User: The target is a TetR family transcriptional regulator from Xanthomonadaceae.

Target sequence: MAKQTRQRILDAALTMFNAQGEPNVTTNHIADELEISPGNLYYHFRNKDDIIEQLFARYEERMDIALAAPQGRLPGLEDIWLQLHLVFECIWDYRFLYRDLVEILSRNRRLRLRFARILKRADEQAHMVMRGLSQAGVMRASGTNWPRPRPTCW

Starting binder: DKKKEVEAIYIILVLIIGPYLNEFARYSPVDPETLAELYKEFAERIKEHLDNSADKTPDELHENFKKEMEKFFEKLKEAMKEAAQ

Here is the predicted structure of the unmutated complex.
Amino acid sequence: MAKQTRQRILDAALTMFNAQGEPNVTTNHIADELEISPGNLYYHFRNKDDIIEQLFARYEERMDIALAAPQGRLPGLEDIWLQLHLVFECIWDYRFLYRDLVEILSRNRRLRLRFARILKRADEQAHMVMRGLSQAGVMRASGTNWPRPRPTCW
Amino acid sequence: DKKKEVEAIYIILVLIIGPYLNEFARYSPVDPETLAELYKEFAERIKEHLDNSADKTPDELHENFKKEMEKFFEKLKEAMKEAAQ
Repeated sequence: MAKQTRQRILDAALTMFNAQGEPNVTTNHIADELEISPGNLYYHFRNKDDIIEQLFARYEERMDIALAAPQGRLPGLEDIWLQLHLVFECIWDYRFLYRDLVEILSRNRRLRLRFARILKRADEQAHMVMRGLSQAGVMRASGTNWPRPRPTCW
Repeated sequence: DKKKEVEAIYIILVLIIGPYLNEFARYSPVDPETLAELYKEFAERIKEHLDNSADKTPDELHENFKKEMEKFFEKLKEAMKEAAQ
């Protein structure tokens, strides 16, 4: 079925991008890996950026699930661990995006805005989880402000 | 380039954990210095795995990072229990 081939292309692309870096992988490399024609690949995806956008959509969907709050209940401490674990697994599985993030986002303004939304949602969920833990009596507000970690801090 | 990938993963771990640490300090009985020490230990362990990564498969790195995240979380839980006593 064409749907199965489309998913195979996305899966192979993800594996190859993660292993080799997105700039080093062409659509012909992906077609060769799957033993399909370049025309067959073109039927499903117009170019490499189309593939990257679909992989980003899968990453987004998975990240949105990972950042979801518990429904109908207050969060427990283990919900923080589960959320951090799910977020890490998502980032690991899509690590090519982060390896070449500046280059990918520089050429695609729509992905830039979508990534910023994910970062904002991660911040909002951290606030909501901690507030919920306070309401559940698991934690108490300390009034202490923690300085943000810097990306280049060693 | 493996070094670029490694640095990107490290930066992203910082970006993910930072918001939680910031909020955790606001709502936690654990003092900020203890939280900073736990985070520093975690970051040092991640850097050690990265420095030793030339001989590691992606699966081995993945497992090592998961174990370090788990250790970090268990230490955080333990610090919370001690501070609540």

All structures and effects on binding are computed predictions, not measurements.

What do the binder substitutions E5T and P58D do?

Expert: Binder Glu5 forms a salt bridge with target Arg95 and rests against Arg99, while Pro58 grazes target Trp92 and Arg95. The pair brings a large predicted gain and becomes the parent. The binder shifts, Thr5 lies against Arg95, and Asp58 takes over the salt bridge, perhaps from a better position.

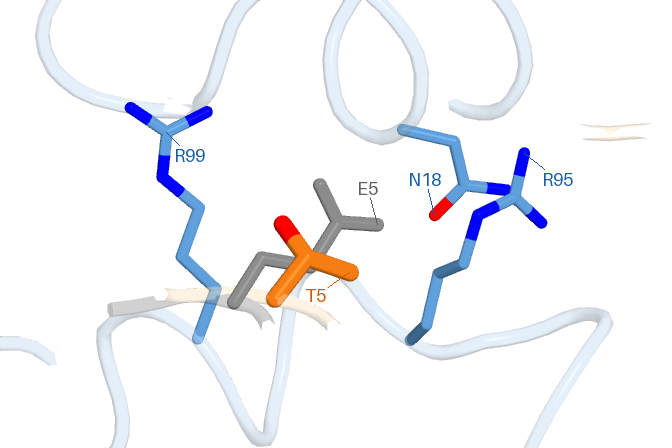
E5T near target Asn18, Arg95 and Arg99, with the old side chain gray, the new one orange and target residues blue. Only one of the repeated predictions is pictured each time, with dashes for its possible hydrogen bonds; only those that persist from model to model count as bonds in the text.

User: What about A25V and A84L?

Expert: Neither alanine has a lasting target contact. Predicted affinity falls, so the parent stays. Leu84 only brushes target Val138, and binder Ile16 and Tyr20 lose target Leu119 and Gln125, suggesting an indirect effect.

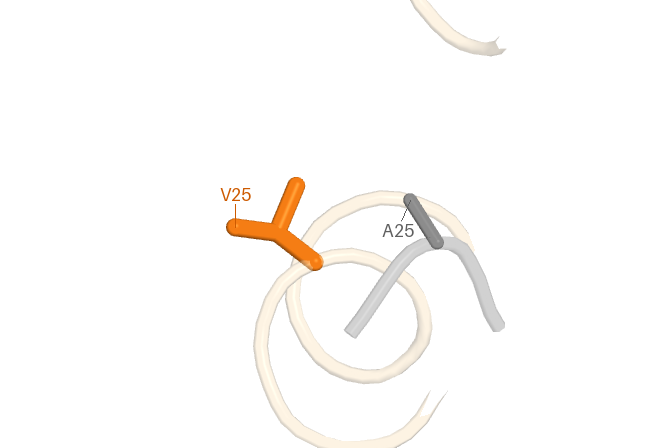
A25V, with no target residue close enough to draw.

User: And P29G, H62K and K66A?

Expert: Pro29 skims the target loop around Met139. His62 hydrogen-bonds to target Glu89 and touches Trp92 and Phe88, which binder Lys66 also meets. The predicted loss is large. In a shifted pose, Lys62 pairs with target Asp93, Gly29 loses contact, and positions 62 and 66 both leave Phe88. Lost packing or a looser loop may be responsible.

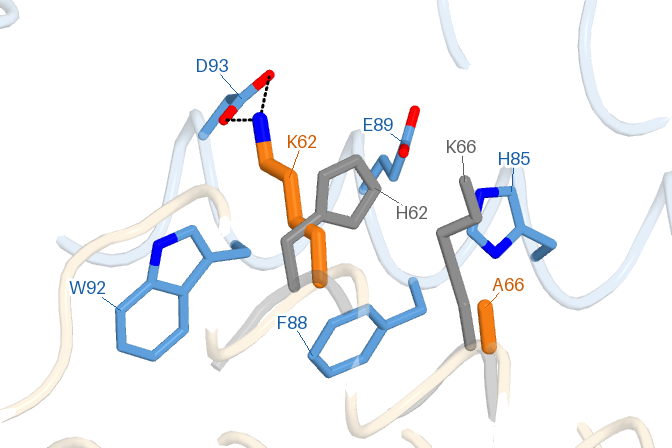
H62K and K66A near target Phe88, Glu89 and Asp93, with the old binder overlaid on the new pose.

User: How about E23I with H62K?

Expert: Glu23 lies against target Ala126, His127 and Met130, hydrogen-bonding to His127; His62 meets target Phe88, Glu89 and Trp92. The pair is predicted to be harmless, and the parent stays. Ile23 keeps the packing, as does Lys62, whose salt bridge to Glu89 may offset the lost hydrogen bonds.

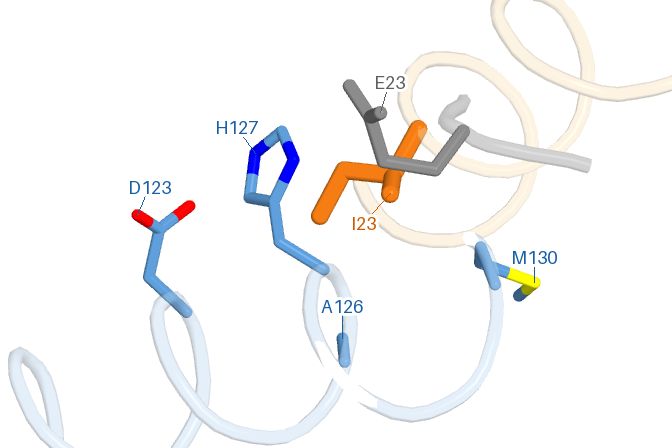
E23I beside target Ala126, His127 and Met130.

User: What do P29T, D31F and F73L do?

Expert: Pro29 skims the target loop, Asp31 has no steady partner, and Phe73 touches target Trp81 and Leu84. Predicted affinity falls sharply. Leu73 keeps both partners and Thr29 meets target Arg140, so these contacts explain little. Both designs lacking Pro29 suffer, hinting that its rigidity matters.

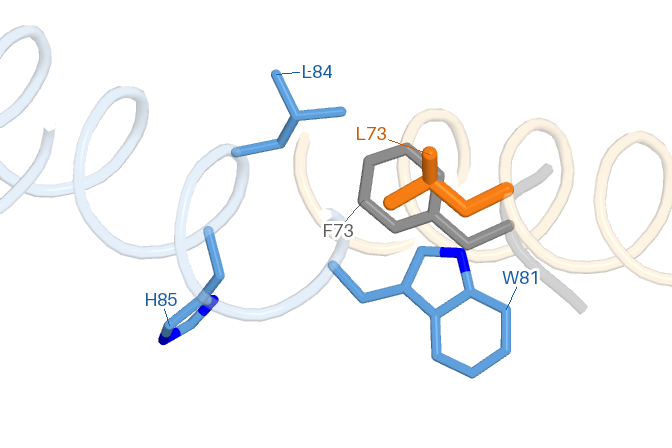
F73L beside target Trp81, Leu84 and His85.

User: And E23I, F65Y and M69L?

Expert: Glu23 meets target Ala126, His127 and Met130, while Phe65 and Met69 touch target Phe88. This design is predicted to be helpful and becomes the parent. The pose shifts, Ile23 keeps its neighbors, Tyr65 adds target Trp92, and Leu69 adds target Trp81 and Leu84. Broader hydrophobic coverage probably contributes.

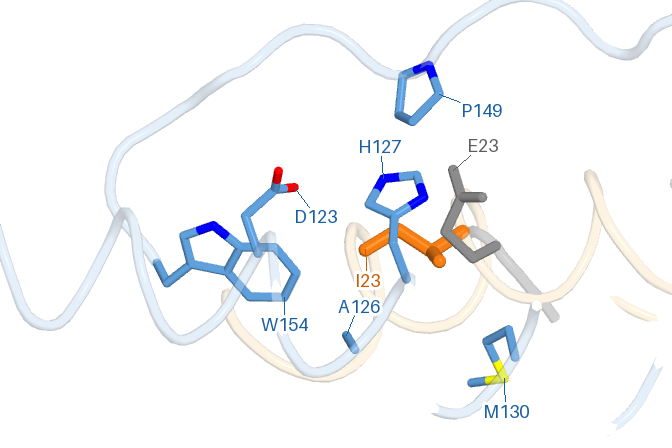
E23I among target Asp123, Ala126, His127 and Met130.

User: What about K4D and S28Q?

Expert: Lys4 forms a salt bridge with target Asp100 beside the like-charged Arg99, and Ser28 grazes the target loop. The result is a large predicted loss. Asp4 pairs with Arg99 instead, Gln28 loses contact, and the binder moves. Switching charge partners may pull the helix out of place.

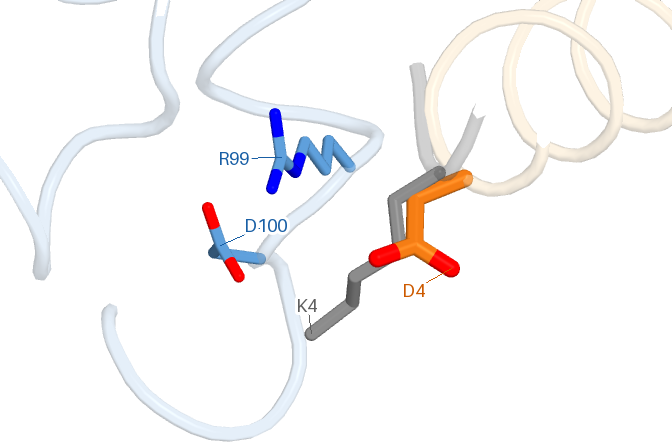
K4D beside target Arg99 and Asp100.

User: How do I12Y, I23W and F24V fare?

Expert: Ile12 touches target Ile91 and Tyr98, Ile23 the patch around target His127, and Phe24 target Ile80, Met130 and Met139. They are predicted to be harmful together. Tyr12 trades Ile91 for target Leu101 and Phe115, and Trp23 hydrogen-bonds to target Asp123. Val24 retains only Met130, possibly leaving a hollow.

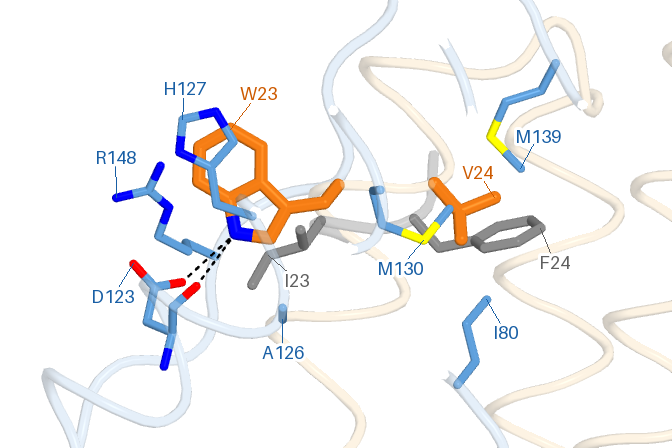
I23W and F24V near target Ile80, Asp123, Met130 and Met139.

User: And I12V, F24L and M80F?

Expert: Ile12 and Phe24 start with those same partners, and Met80 rests on target Leu77 and Met139. Predicted affinity falls steeply. Val12 keeps its contacts, but Leu24 merely brushes target Leu133 and Phe80 loses Met139. Uncovering this hydrophobic patch is a likely cause.

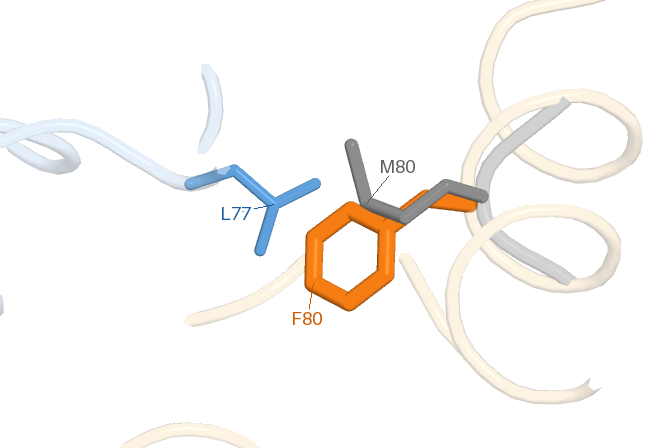
M80F beside target Leu77, with the old binder overlaid on the new pose.

User: What happens with I23P and L69I?

Expert: Ile23 covers target Ala126, His127 and Met130; Leu69 covers target Trp81, Leu84 and Phe88. A large predicted loss follows. Pro23 loses Ala126 and may distort its helix, while Ile69, branched nearer the backbone, exchanges Trp81 and Leu84 for target His85.

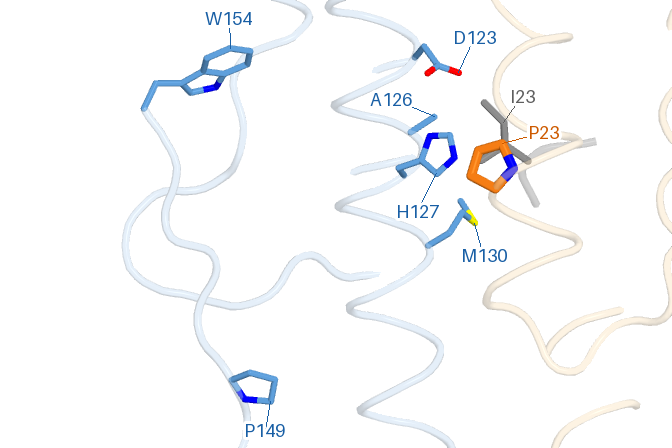
I23P near target Ala126, His127 and Met130.

User: What about I9V, Y10A and P19H?

Expert: Ile9 touches target Trp92 and Arg95; the other two lack steady partners. Predicted affinity rises, making this the parent. Val9 keeps Trp92, and His19 hydrogen-bonds to target Asp123. That bond and the removal of a proline from the helix could both help, though neither is tested alone.

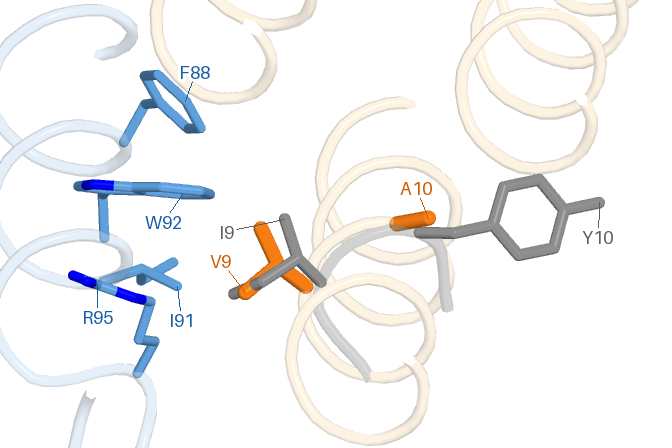
I9V and Y10A near target Phe88, Ile91, Trp92 and Arg95.

User: And A8Y, L13F and L69A?

Expert: Ala8 sits against target Tyr98, Leu13 against target Phe88, and Leu69 across target Trp81, Leu84 and Phe88. The combination is predicted to be harmful. Phe13 adds target Ile91, but Ala69 loses Leu84, Tyr8 moves to target Arg99, and binder Lys4 loses its salt bridge. Position 8 may be overfilled and 69 underfilled.

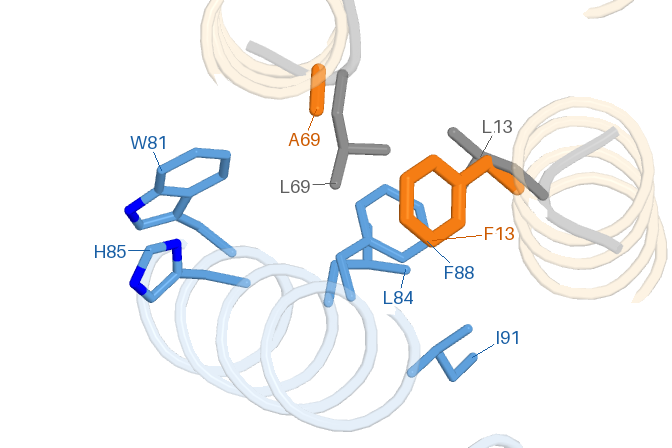
L69A and L13F near target Trp81, Leu84, Phe88 and Ile91.

User: How about T5Q, R26Q and H62K?

Expert: Thr5 touches target Arg95 and Arg99, Arg26 grazes target His127, and His62 meets target Phe88, Glu89 and Trp92. Predicted affinity holds level, and the parent stays. Lys62 keeps those partners. Gln5 hydrogen-bonds to the target backbone at Phe17 and Asn18, perhaps offsetting the salt bridge that binder Lys4 loses.

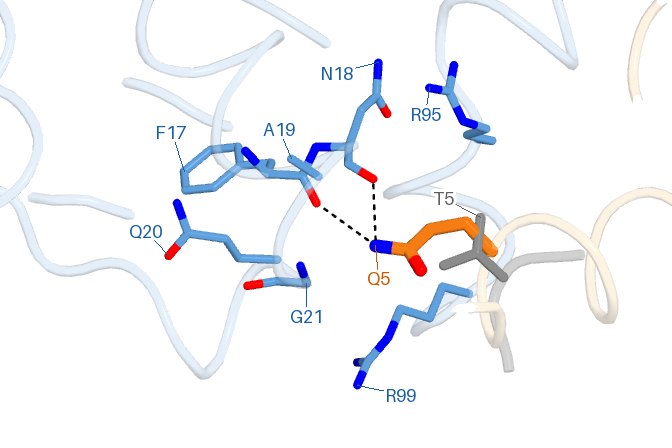
T5Q near target Phe17, Asn18, Arg95 and Arg99.

User: What do A25Y, R26P and P32A do?

Expert: Only Arg26 reaches the target, faintly, at His127 and Ala141. The set is predicted to be harmless but is not kept. Tyr25 leans on target Arg148 and Pro26 brushes it, apparently contributing little.

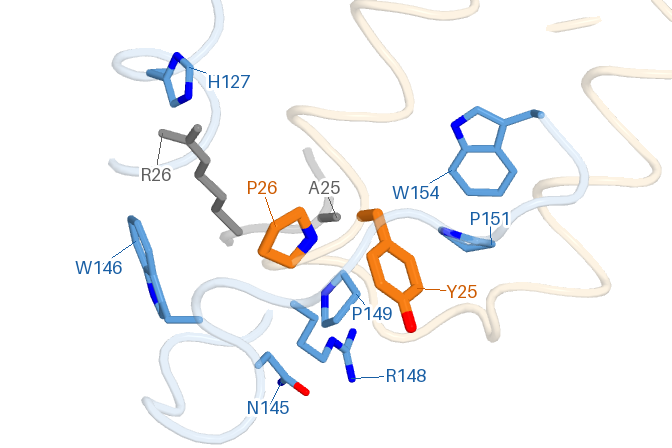
R26P and A25Y near target His127, Trp146 and Arg148.

User: And L13E with G18D?

Expert: Leu13 touches target Phe88; Gly18 has no regular partner. There is no clear predicted gain or loss, so the parent remains. Glu13 still meets Phe88, presumably through its nonpolar stem, and Asp18 stays free.

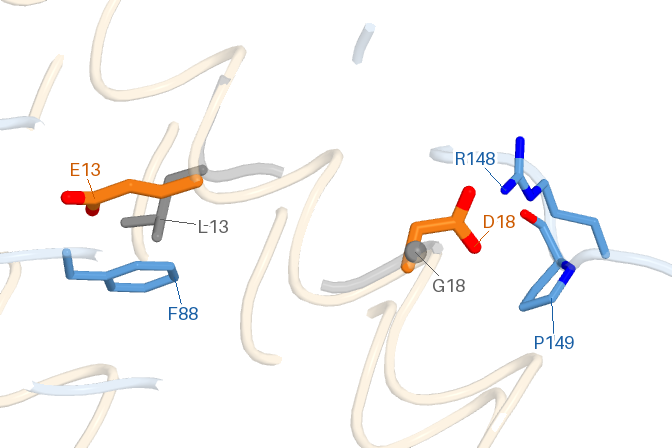
L13E and G18D with target Phe88, Arg148 and Pro149.

User: What about T5Q, N22K and R26Q?

Expert: Thr5 meets target Arg95 and Arg99, Asn22 is unengaged, and Arg26 skims target His127. Predicted affinity is about unchanged, leaving the parent in place. Gln5 again bonds to the target backbone while binder Lys4 loses its salt bridge, plausibly an even trade.

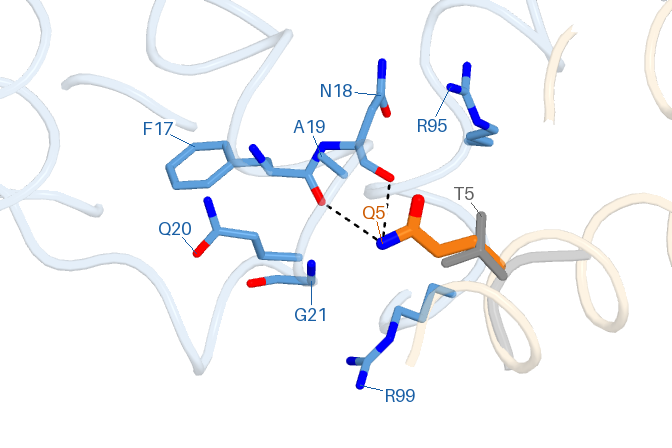
T5Q beside target Phe17, Asn18 and Arg99.

User: How do L35Y and A84N fare?

Expert: Leu35 has no stable contact, and Ala84 grazes target Arg140. The pair is predicted to be harmless and is not adopted. Neither new residue engages the target, which probably explains why little changes.

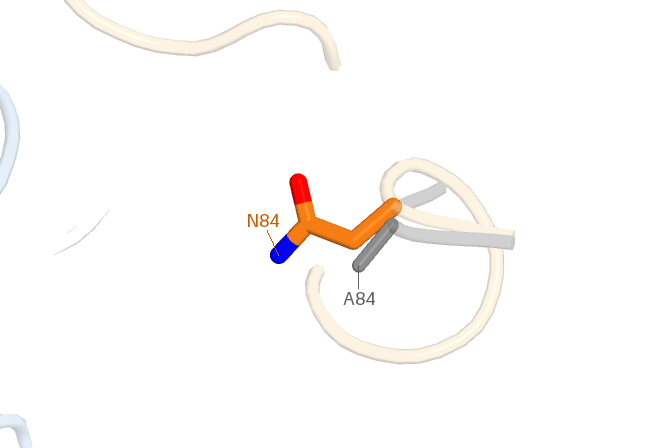
A84N, with no target residue near enough to show.

User: And D31M, F72I and F73I?

Expert: Asp31 is unengaged, Phe72 brushes target Leu84, and Phe73 covers target Leu77, Glu78, Ile80 and Trp81. Predicted affinity stays similar, and the parent stands. Only Ile73 makes steady contact, with target Trp81, Leu84 and His85, so a ring seems dispensable there.

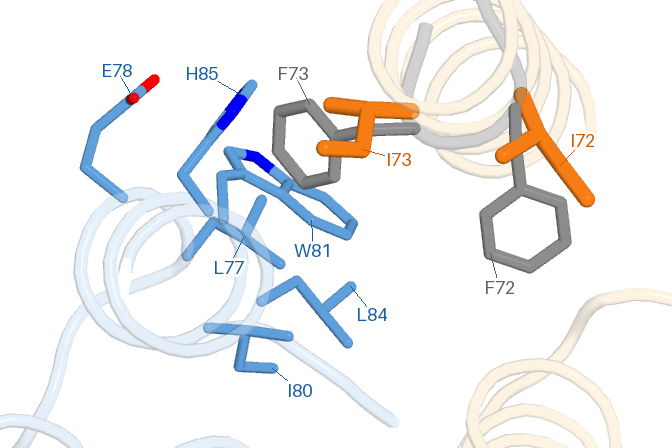
F73I and F72I near target Leu77, Trp81, Leu84 and His85.

User: Which design is best overall, and what does this target want?

Expert: The best carries E5T, I9V, Y10A, P19H, E23I, P58D, F65Y and M69L, a large predicted gain over the start.

Its sequence: DKKKTVEAVAIILVLIIGHYLNIFARYSPVDPETLAELYKEFAERIKEHLDNSADKTDDELHENYKKELEKFFEKLKEAMKEAAQ

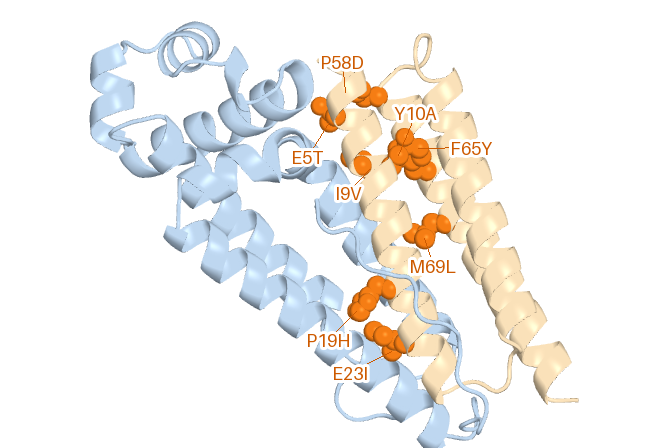
The final complex, with the target pale blue, the binder pale orange and changed side chains as orange spheres.

The predictions favor broad hydrophobic coverage, although grouped substitutions leave individual contributions uncertain. Binder Tyr65, Leu69 and a sizable nonpolar residue at 73 cover target Trp81, Leu84, Phe88 and Trp92. Binder Tyr20, Ile23, an aromatic Phe24 and a flexible Met80 cover the surface around target Met130 and Met139.

Around this core, they favor matched polar groups: Lys4 for target Asp100, Asp58 for target Arg95, His19 for target Asp123, and histidine or lysine at 62 for target Glu89.

They disfavor designs that shrink binder Phe24, put alanine or isoleucine at 69, replace Pro29, reverse the charge at 4, crowd position 8 or place proline at 23.